A leucine on a loop of the target, an epoxide hydrolase from Streptomyces, lies against the second and third helices of an 85-residue minibinder. The rest of the site includes a largely nonpolar surface, with a tryptophan and a methionine, and a patch of charged side chains.

Target sequence: MQDEQKRKEIVAEYFRKVNEGDVDAIVEMFTENATIEDPVGKDVREGRAAQREYFNSNVTAEVTIEPGHLSAGQDGKSVAVALAAEMTNILDPNRTRVKINAVDVFTLTPEGKIDSMRVFWGMTDIGV

Starting binder sequence: SNDNPGEQLKVYKRVLKKIEKAIAMLEEKIRKAKGDSGAMGDMIDNLMILYVVVDTKYKRGELDLEQLEKYDRFVDKIEEEIKKL

This is the structural model for those sequences.
Amino acid sequence: MQDEQKRKEIVAEYFRKVNEGDVDAIVEMFTENATIEDPVGKDVREGRAAQREYFNSNVTAEVTIEPGHLSAGQDGKSVAVALAAEMTNILDPNRTRVKINAVDVFTLTPEGKIDSMRVFWGMTDIGV
Amino acid sequence: SNDNPGEQLKVYKRVLKKIEKAIAMLEEKIRKAKGDSGAMGDMIDNLMILYVVVDTKYKRGELDLEQLEKYDRFVDKIEEEIKKL
Repeated sequence: MQDEQKRKEIVAEYFRKVNEGDVDAIVEMFTENATIEDPVGKDVREGRAAQREYFNSNVTAEVTIEPGHLSAGQDGKSVAVALAAEMTNILDPNRTRVKINAVDVFTLTPEGKIDSMRVFWGMTDIGV
Repeated sequence: SNDNPGEQLKVYKRVLKKIEKAIAMLEEKIRKAKGDSGAMGDMIDNLMILYVVVDTKYKRGELDLEQLEKYDRFVDKIEEEIKKL
């Protein structure tokens, strides 16, 4: 029970850090070889340089995230959460802000670092 | 502002087709690439979002011809950037 609660607290802190836009603070929550798959089905980003690029892009798009209920896996490592992300489409000359309804699935190391994040969304999950 | 629904529909369809073409061009370049293709993947994601924005706003009556033509010209610029990759 306490391990599940600690995992949820770490993931909740991740969302706070993302909303603050502090890329250095965000990547410190990940292992150096952690993977990011966003969206699931596209190329997997691996390693510290790819992590920084990913989160720098989030800051550029002014991403903000409202997470829903955090659910723990019974595998000792996973957290899943449905969320709403708002962002500016940087390829839109009008800079339209959009909302993406996504599900994030994290795995954490025993030391409490994120070693994978998979983000589920498709075109039908985009709100204008 | 021109209230010509036929021309608006024509430009709207052209914009969406250009976005689909741009995505297909990037998907082909990613398939041929060996190694880092993260930037092209990001472009695809943003083009998918742009498609939904244009489609949704058009269907709600929120885009006039001038705005549609602006999107049309902007997607041409994106396509030219893709050709340089």

The leucine is the target's Leu91. The binder's second helix supplies most of the interface, running from the target's charged Lys42 and Arg45 past Trp121 and Met123 to Val128, while the third helix covers the loop from Leu91 to Asn94. All structures and changes in binding described here are computed, not measured. Each step alters the best design so far and is compared with it, and a substitution is carried forward only if predicted affinity increases.

Step 1 is I78F, in the third helix, where Ile78 rests against the target's Leu91. Predicted affinity is essentially unchanged. Phe78 meets the same leucine, so the larger ring seems to offer nothing beyond what isoleucine already provides.

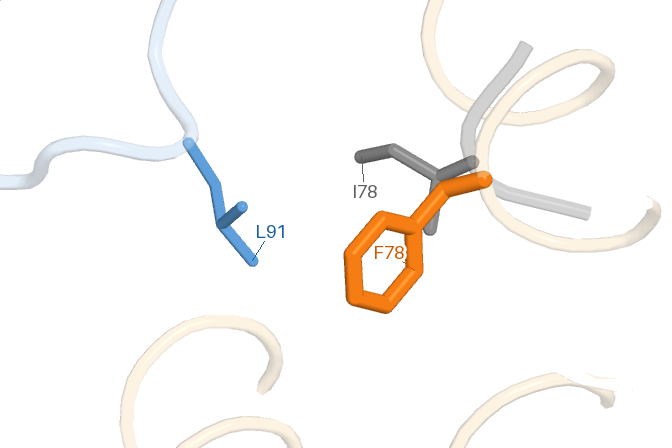
I78F beside target Leu91, with the old side chain in gray, the new one in orange and the target in blue. These views use one predicted model apiece and draw its polar contacts as dashes; the description keeps to bonds found in a majority of the models.

In step 2, L50G removes a second-helix side chain that lies against the target's Asp92. There is no appreciable change in predicted affinity. Gly50 only grazes the target's Asn89, and the hydrogen bond from binder Lys57 to target Thr96 disappears. A leucine against a charged aspartate may have been contributing little.

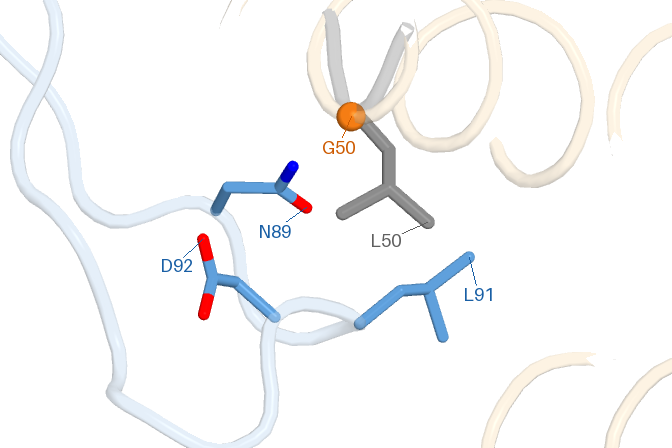
L50G with target Asn89, Leu91 and Asp92.

Step 3, S37T, alters the loop before the second helix, where Ser37 hydrogen-bonds to the target's Asp43. Predicted affinity holds steady. Threonine also carries a hydroxyl and makes the same bond, which probably explains why the two behave alike.

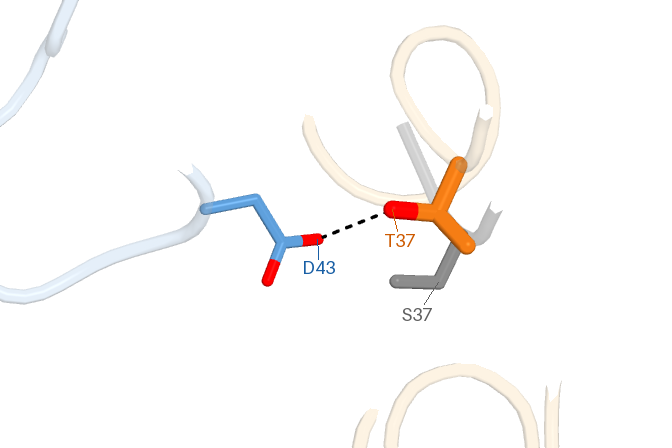
S37T beside target Asp43.

Binder Val52, in the second helix, sits against the target's Met123 and Ile126, and step 4 substitutes it with V52R. Predicted affinity decreases. Arg52 still touches Ile126 and adds a hydrogen bond to its backbone, but loses Met123. The new bond apparently cannot repay the lost packing and the cost of bringing a charge onto a nonpolar surface.

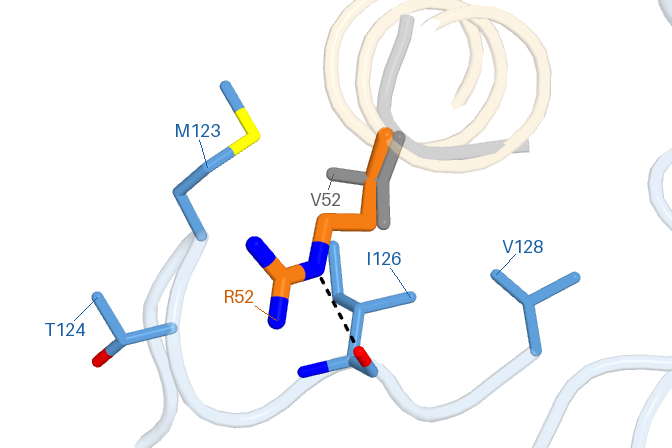
V52R among target Met123, Thr124, Ile126 and Val128.

Step 5 is L47V, which shortens a second-helix residue in contact with the target's Leu91. The variant has about the same predicted affinity. Val47 scarcely reaches Leu91, suggesting that close packing from this position is dispensable.

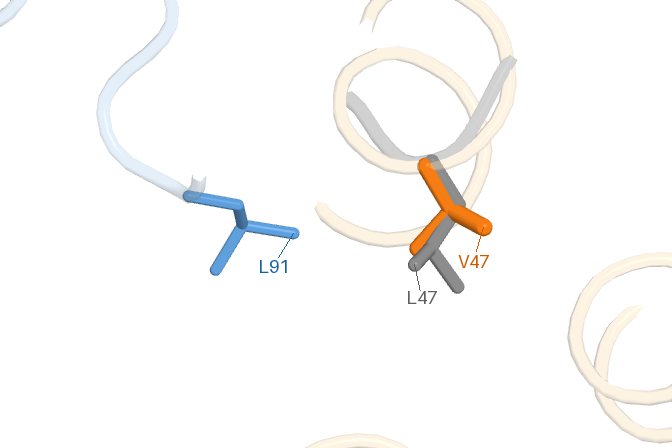
L47V beside target Leu91.

In step 6, F74E replaces a third-helix phenylalanine that covers the target's Leu91 and Pro93. Predicted affinity increases, and F74E is carried forward. Glu74 retains only the contact with Pro93. Elsewhere, binder Glu27 gains a salt bridge to target Lys42, while binder Ile49 and Lys57 lose their packing against target Ile126 and Val128, respectively. A glutamate may suit a partly exposed position better than an aromatic ring does, but the local contacts do not explain the gain.

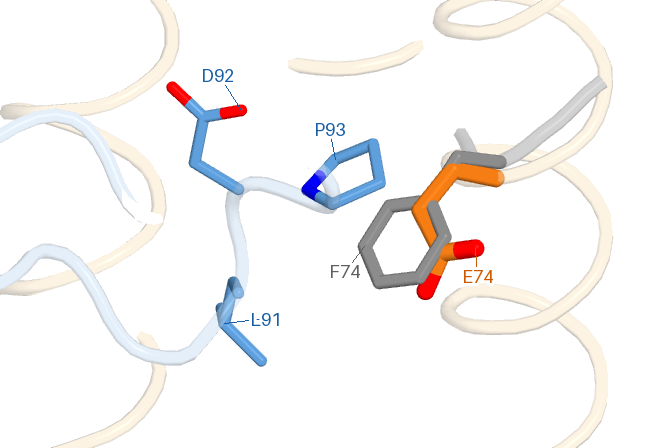
F74E with target Leu91, Asp92 and Pro93.

Step 7, I30F, falls in the first helix, where Ile30 only brushes the target's Asp43. Predicted affinity stays level with that of the F74E design. Phe30 makes fuller contact with Asp43, and the target's Lys42 trades binder Glu27 for Asp45 as its salt-bridge partner. An aromatic ring probably gains little from lying against a carboxylate.

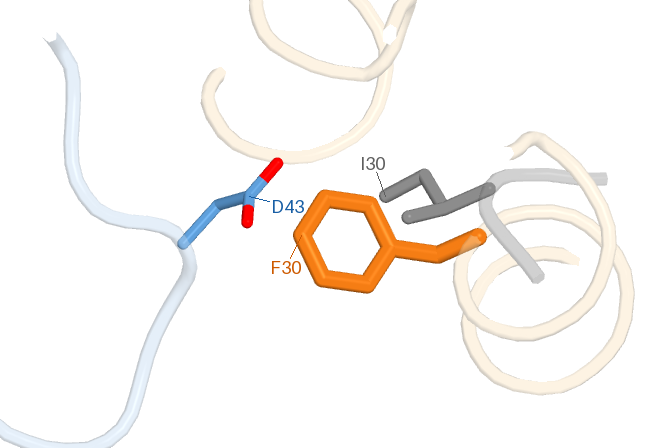
I30F beside target Asp43.

The binder's loop residue Asp36 lies near the target's Glu53, another negative charge, and step 8 is D36V. This leaves predicted affinity much as it was. Val36 removes the like-charge pairing and makes only glancing contact with the target's Asp43 and Val44. The repulsion may have been weak, as is common where water screens the charges.

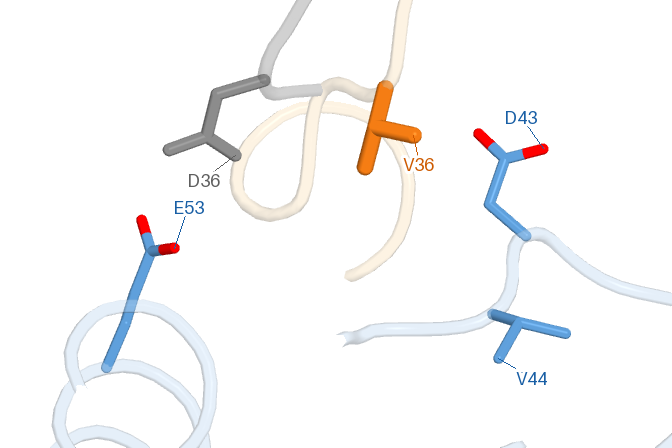
D36V with target Asp43, Val44 and Glu53.

Step 9 combines I49L + I78M. In the best design so far, Ile49 of the second helix fits against the target's Asn89, Val98 and Ile100, and Ile78 touches Leu91. The pair decreases predicted affinity. Met78 keeps Leu91, while Leu49 keeps Val98 and Ile100 but exchanges Asn89 for Met87 and Ile126. Binder Asn46 now touches target Ile90 and loses its backbone hydrogen bond with Asn89, and binder Val52 loses target Met123. Leucine's different branching may unsettle its neighbors, although the effects of the two substitutions cannot be separated.

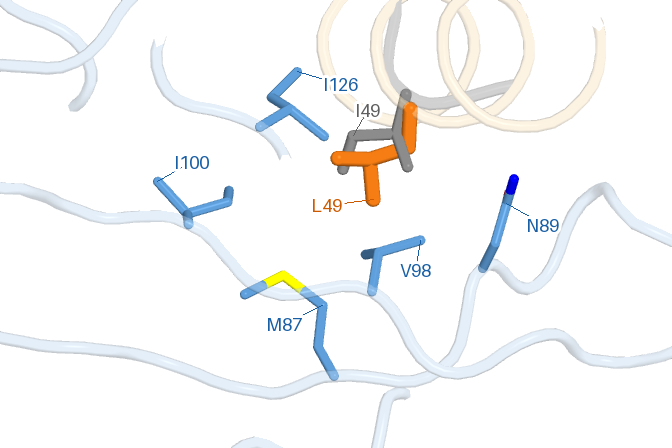
I49L among target Met87, Asn89, Val98, Ile100 and Ile126.

In step 10, G38K adds a side chain at the start of the second helix, where Gly38 is just within reach of the target's Arg45 and Glu53. A decrease in predicted affinity follows. Lys38 lies against Arg45 without forming a salt bridge to Glu53, and nearby polar contacts rearrange, with binder Asp42 losing a hydrogen bond to target Ser57. Added bulk and a positive charge beside an arginine are both plausible causes.

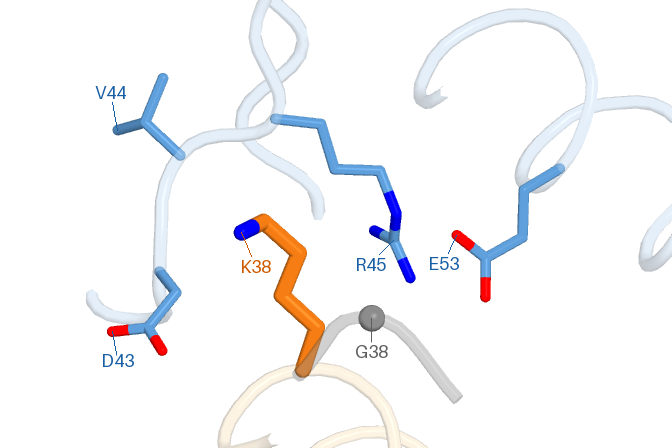
G38K with target Asp43, Val44, Arg45 and Glu53.

Step 11 is V53I, at a second-helix position where valine touches the target's Thr96 and Val128. Predicted affinity increases greatly, and V53I joins F74E in the best design so far. Ile53 keeps Thr96 and, in place of Val128, reaches Asn89 and the strand residue Val98. Binder Ile49 also regains target Ile126, although the salt bridge from binder Glu27 is lost. The extra carbon probably fills a space that valine leaves open, while preserving the branch at the beta carbon.

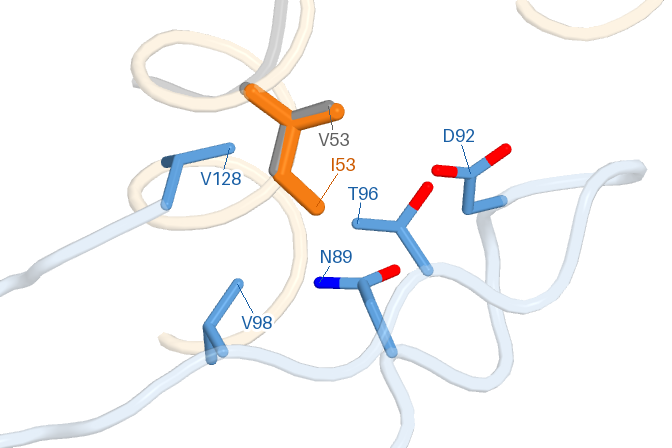
V53I among target Asn89, Asp92, Thr96, Val98 and Val128.

Step 12 returns to binder Leu47, still against the target's Leu91, with L47K. Here predicted affinity decreases. Lys47 maintains contact with Leu91, but binder Glu74 comes away from target Pro93. Since valine was tolerated with hardly any contact, the likelier problem is placing a long, charged side chain next to the target's leucine.

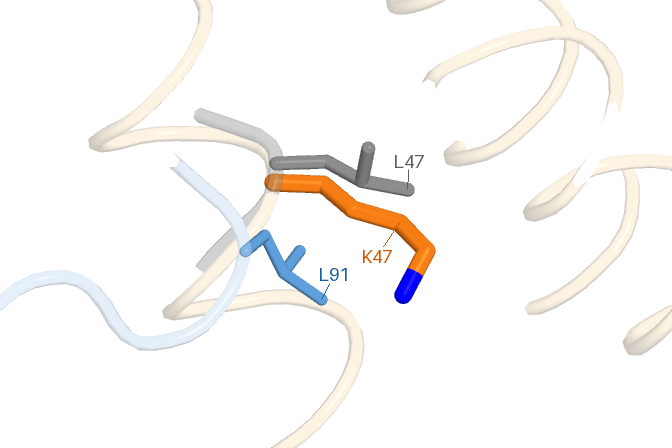
L47K beside target Leu91.

In step 13, I53L exchanges the isoleucine that meets the target's Asn89, Thr96 and Val98 for its isomer. Predicted affinity decreases sharply. Leu53 touches Thr96 and Val128, as valine did, and hydrogen bonds from binder Asn46, Lys57 and Tyr71 to target Asn89, Thr96 and Asn94, respectively, are lost. Taken together, the variants suggest that both length and shape matter: valine has the beta branch, leucine has the size, and only isoleucine has both.

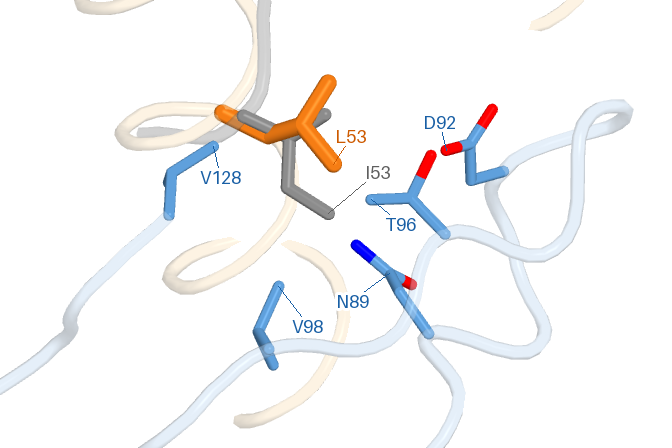
I53L among target Asn89, Asp92, Thr96, Val98 and Val128.

Step 14, S37H, revisits the loop serine that hydrogen-bonds to the target's Asp43. Predicted affinity hardly moves. His37 preserves the bond and also leans against Asp43. Serine, threonine and histidine can all donate a hydrogen bond, and their size seems to matter little here.

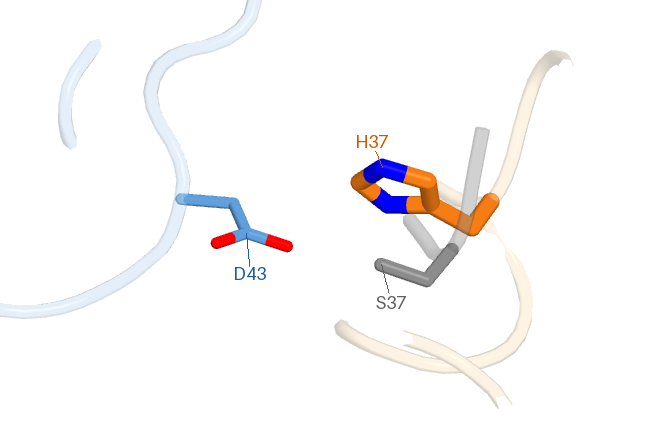
S37H beside target Asp43.

Step 15 neutralizes two second-helix aspartates with D42T + D45N. Asp42 forms a salt bridge with the target's Arg45 but also lies near its Glu53, and Asp45 rests on the target's Trp121. Predicted affinity increases, so both substitutions are kept. Thr42 hydrogen-bonds to Arg45, while Asn45 stays on Trp121 and adds a hydrogen bond to the backbone of target Asp38. Nearby, binder Glu27 recovers its salt bridge with target Lys42, binder Ile30 settles against Asp43, and binder Gly38 gains a backbone hydrogen bond with Arg45; the contact between binder Ile49 and target Ile126 is lost. Neutral polar groups plausibly suit this patch of mixed charge, because they can bond to it without being repelled by its acids. Neither substitution is tested alone, so the credit belongs to the pair.

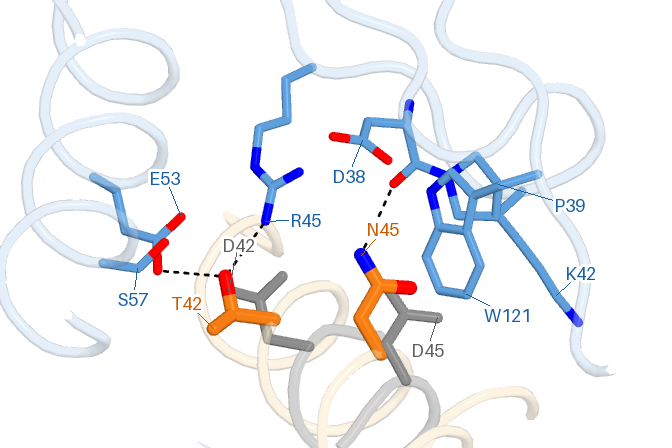
D42T + D45N with target Asp38, Pro39, Lys42, Arg45, Glu53, Ser57 and Trp121.

Step 16 is M43Q, at a second-helix methionine that makes only marginal contact with the target's Leu91. Predicted affinity remains about the same. Gln43 is similarly peripheral, which is probably why the change in polarity has little effect.

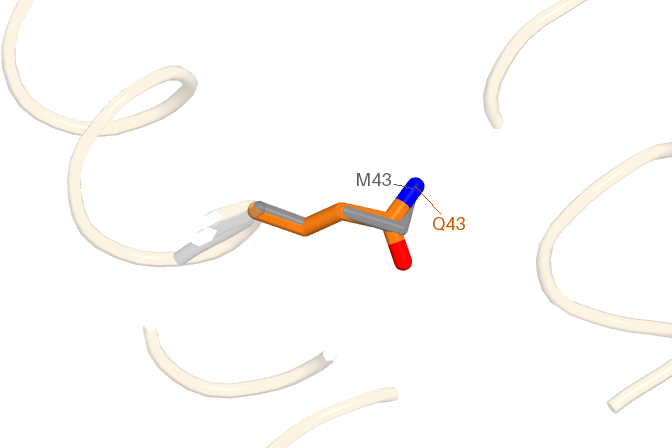
M43Q, with no target residue close enough to be drawn.

The best design overall is the one from step 15, which carries D42T + D45N + V53I + F74E. Its predicted affinity is far higher than that of the starting design, and its interface is modeled with confidence.

Final binder sequence: SNDNPGEQLKVYKRVLKKIEKAIAMLEEKIRKAKGDSGAMGTMINNLMILYVIVDTKYKRGELDLEQLEKYDREVDKIEEEIKKL

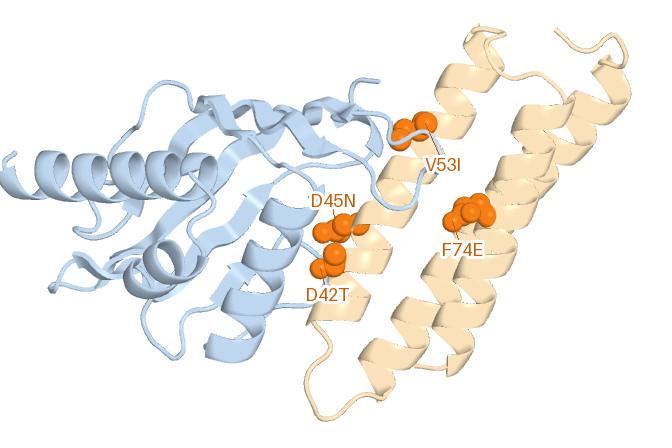
The final complex, with the target in pale blue, the binder in pale orange and the side chains that differ from the start as orange spheres.

For this target, the predictions favor a second helix with closely fitted aliphatic side chains at its center. The clearest preference is for isoleucine at binder position 53, reaching the target's Asn89, Thr96 and Val98, where valine and leucine both fare far worse. Beside it, Val52 is preferred to arginine against the target's Met123 and Ile126, and Ile49 covers Val98 and Ile100, though the evidence for isoleucine there comes only from a double substitution. Hydrogen bonds from binder Asn46, Lys57, Arg60 and Tyr71 surround this core in the model, but those residues are not tested directly.

At the target's charged patch, the predictions favor the neutral polar pair Thr42 and Asn45 over two aspartates, and glycine over lysine at binder position 38. Around the target's Leu91 and Pro93, they favor a nonpolar residue at binder position 47 and glutamate over phenylalanine at 74. Binder positions 30, 36, 37, 43, 50 and 78 tolerate the single substitutions tried, without gain. The changes to avoid are long, positively charged side chains at 38, 47 and 52, and the exchange of isoleucine for leucine in the core, however conservative it looks in the sequence.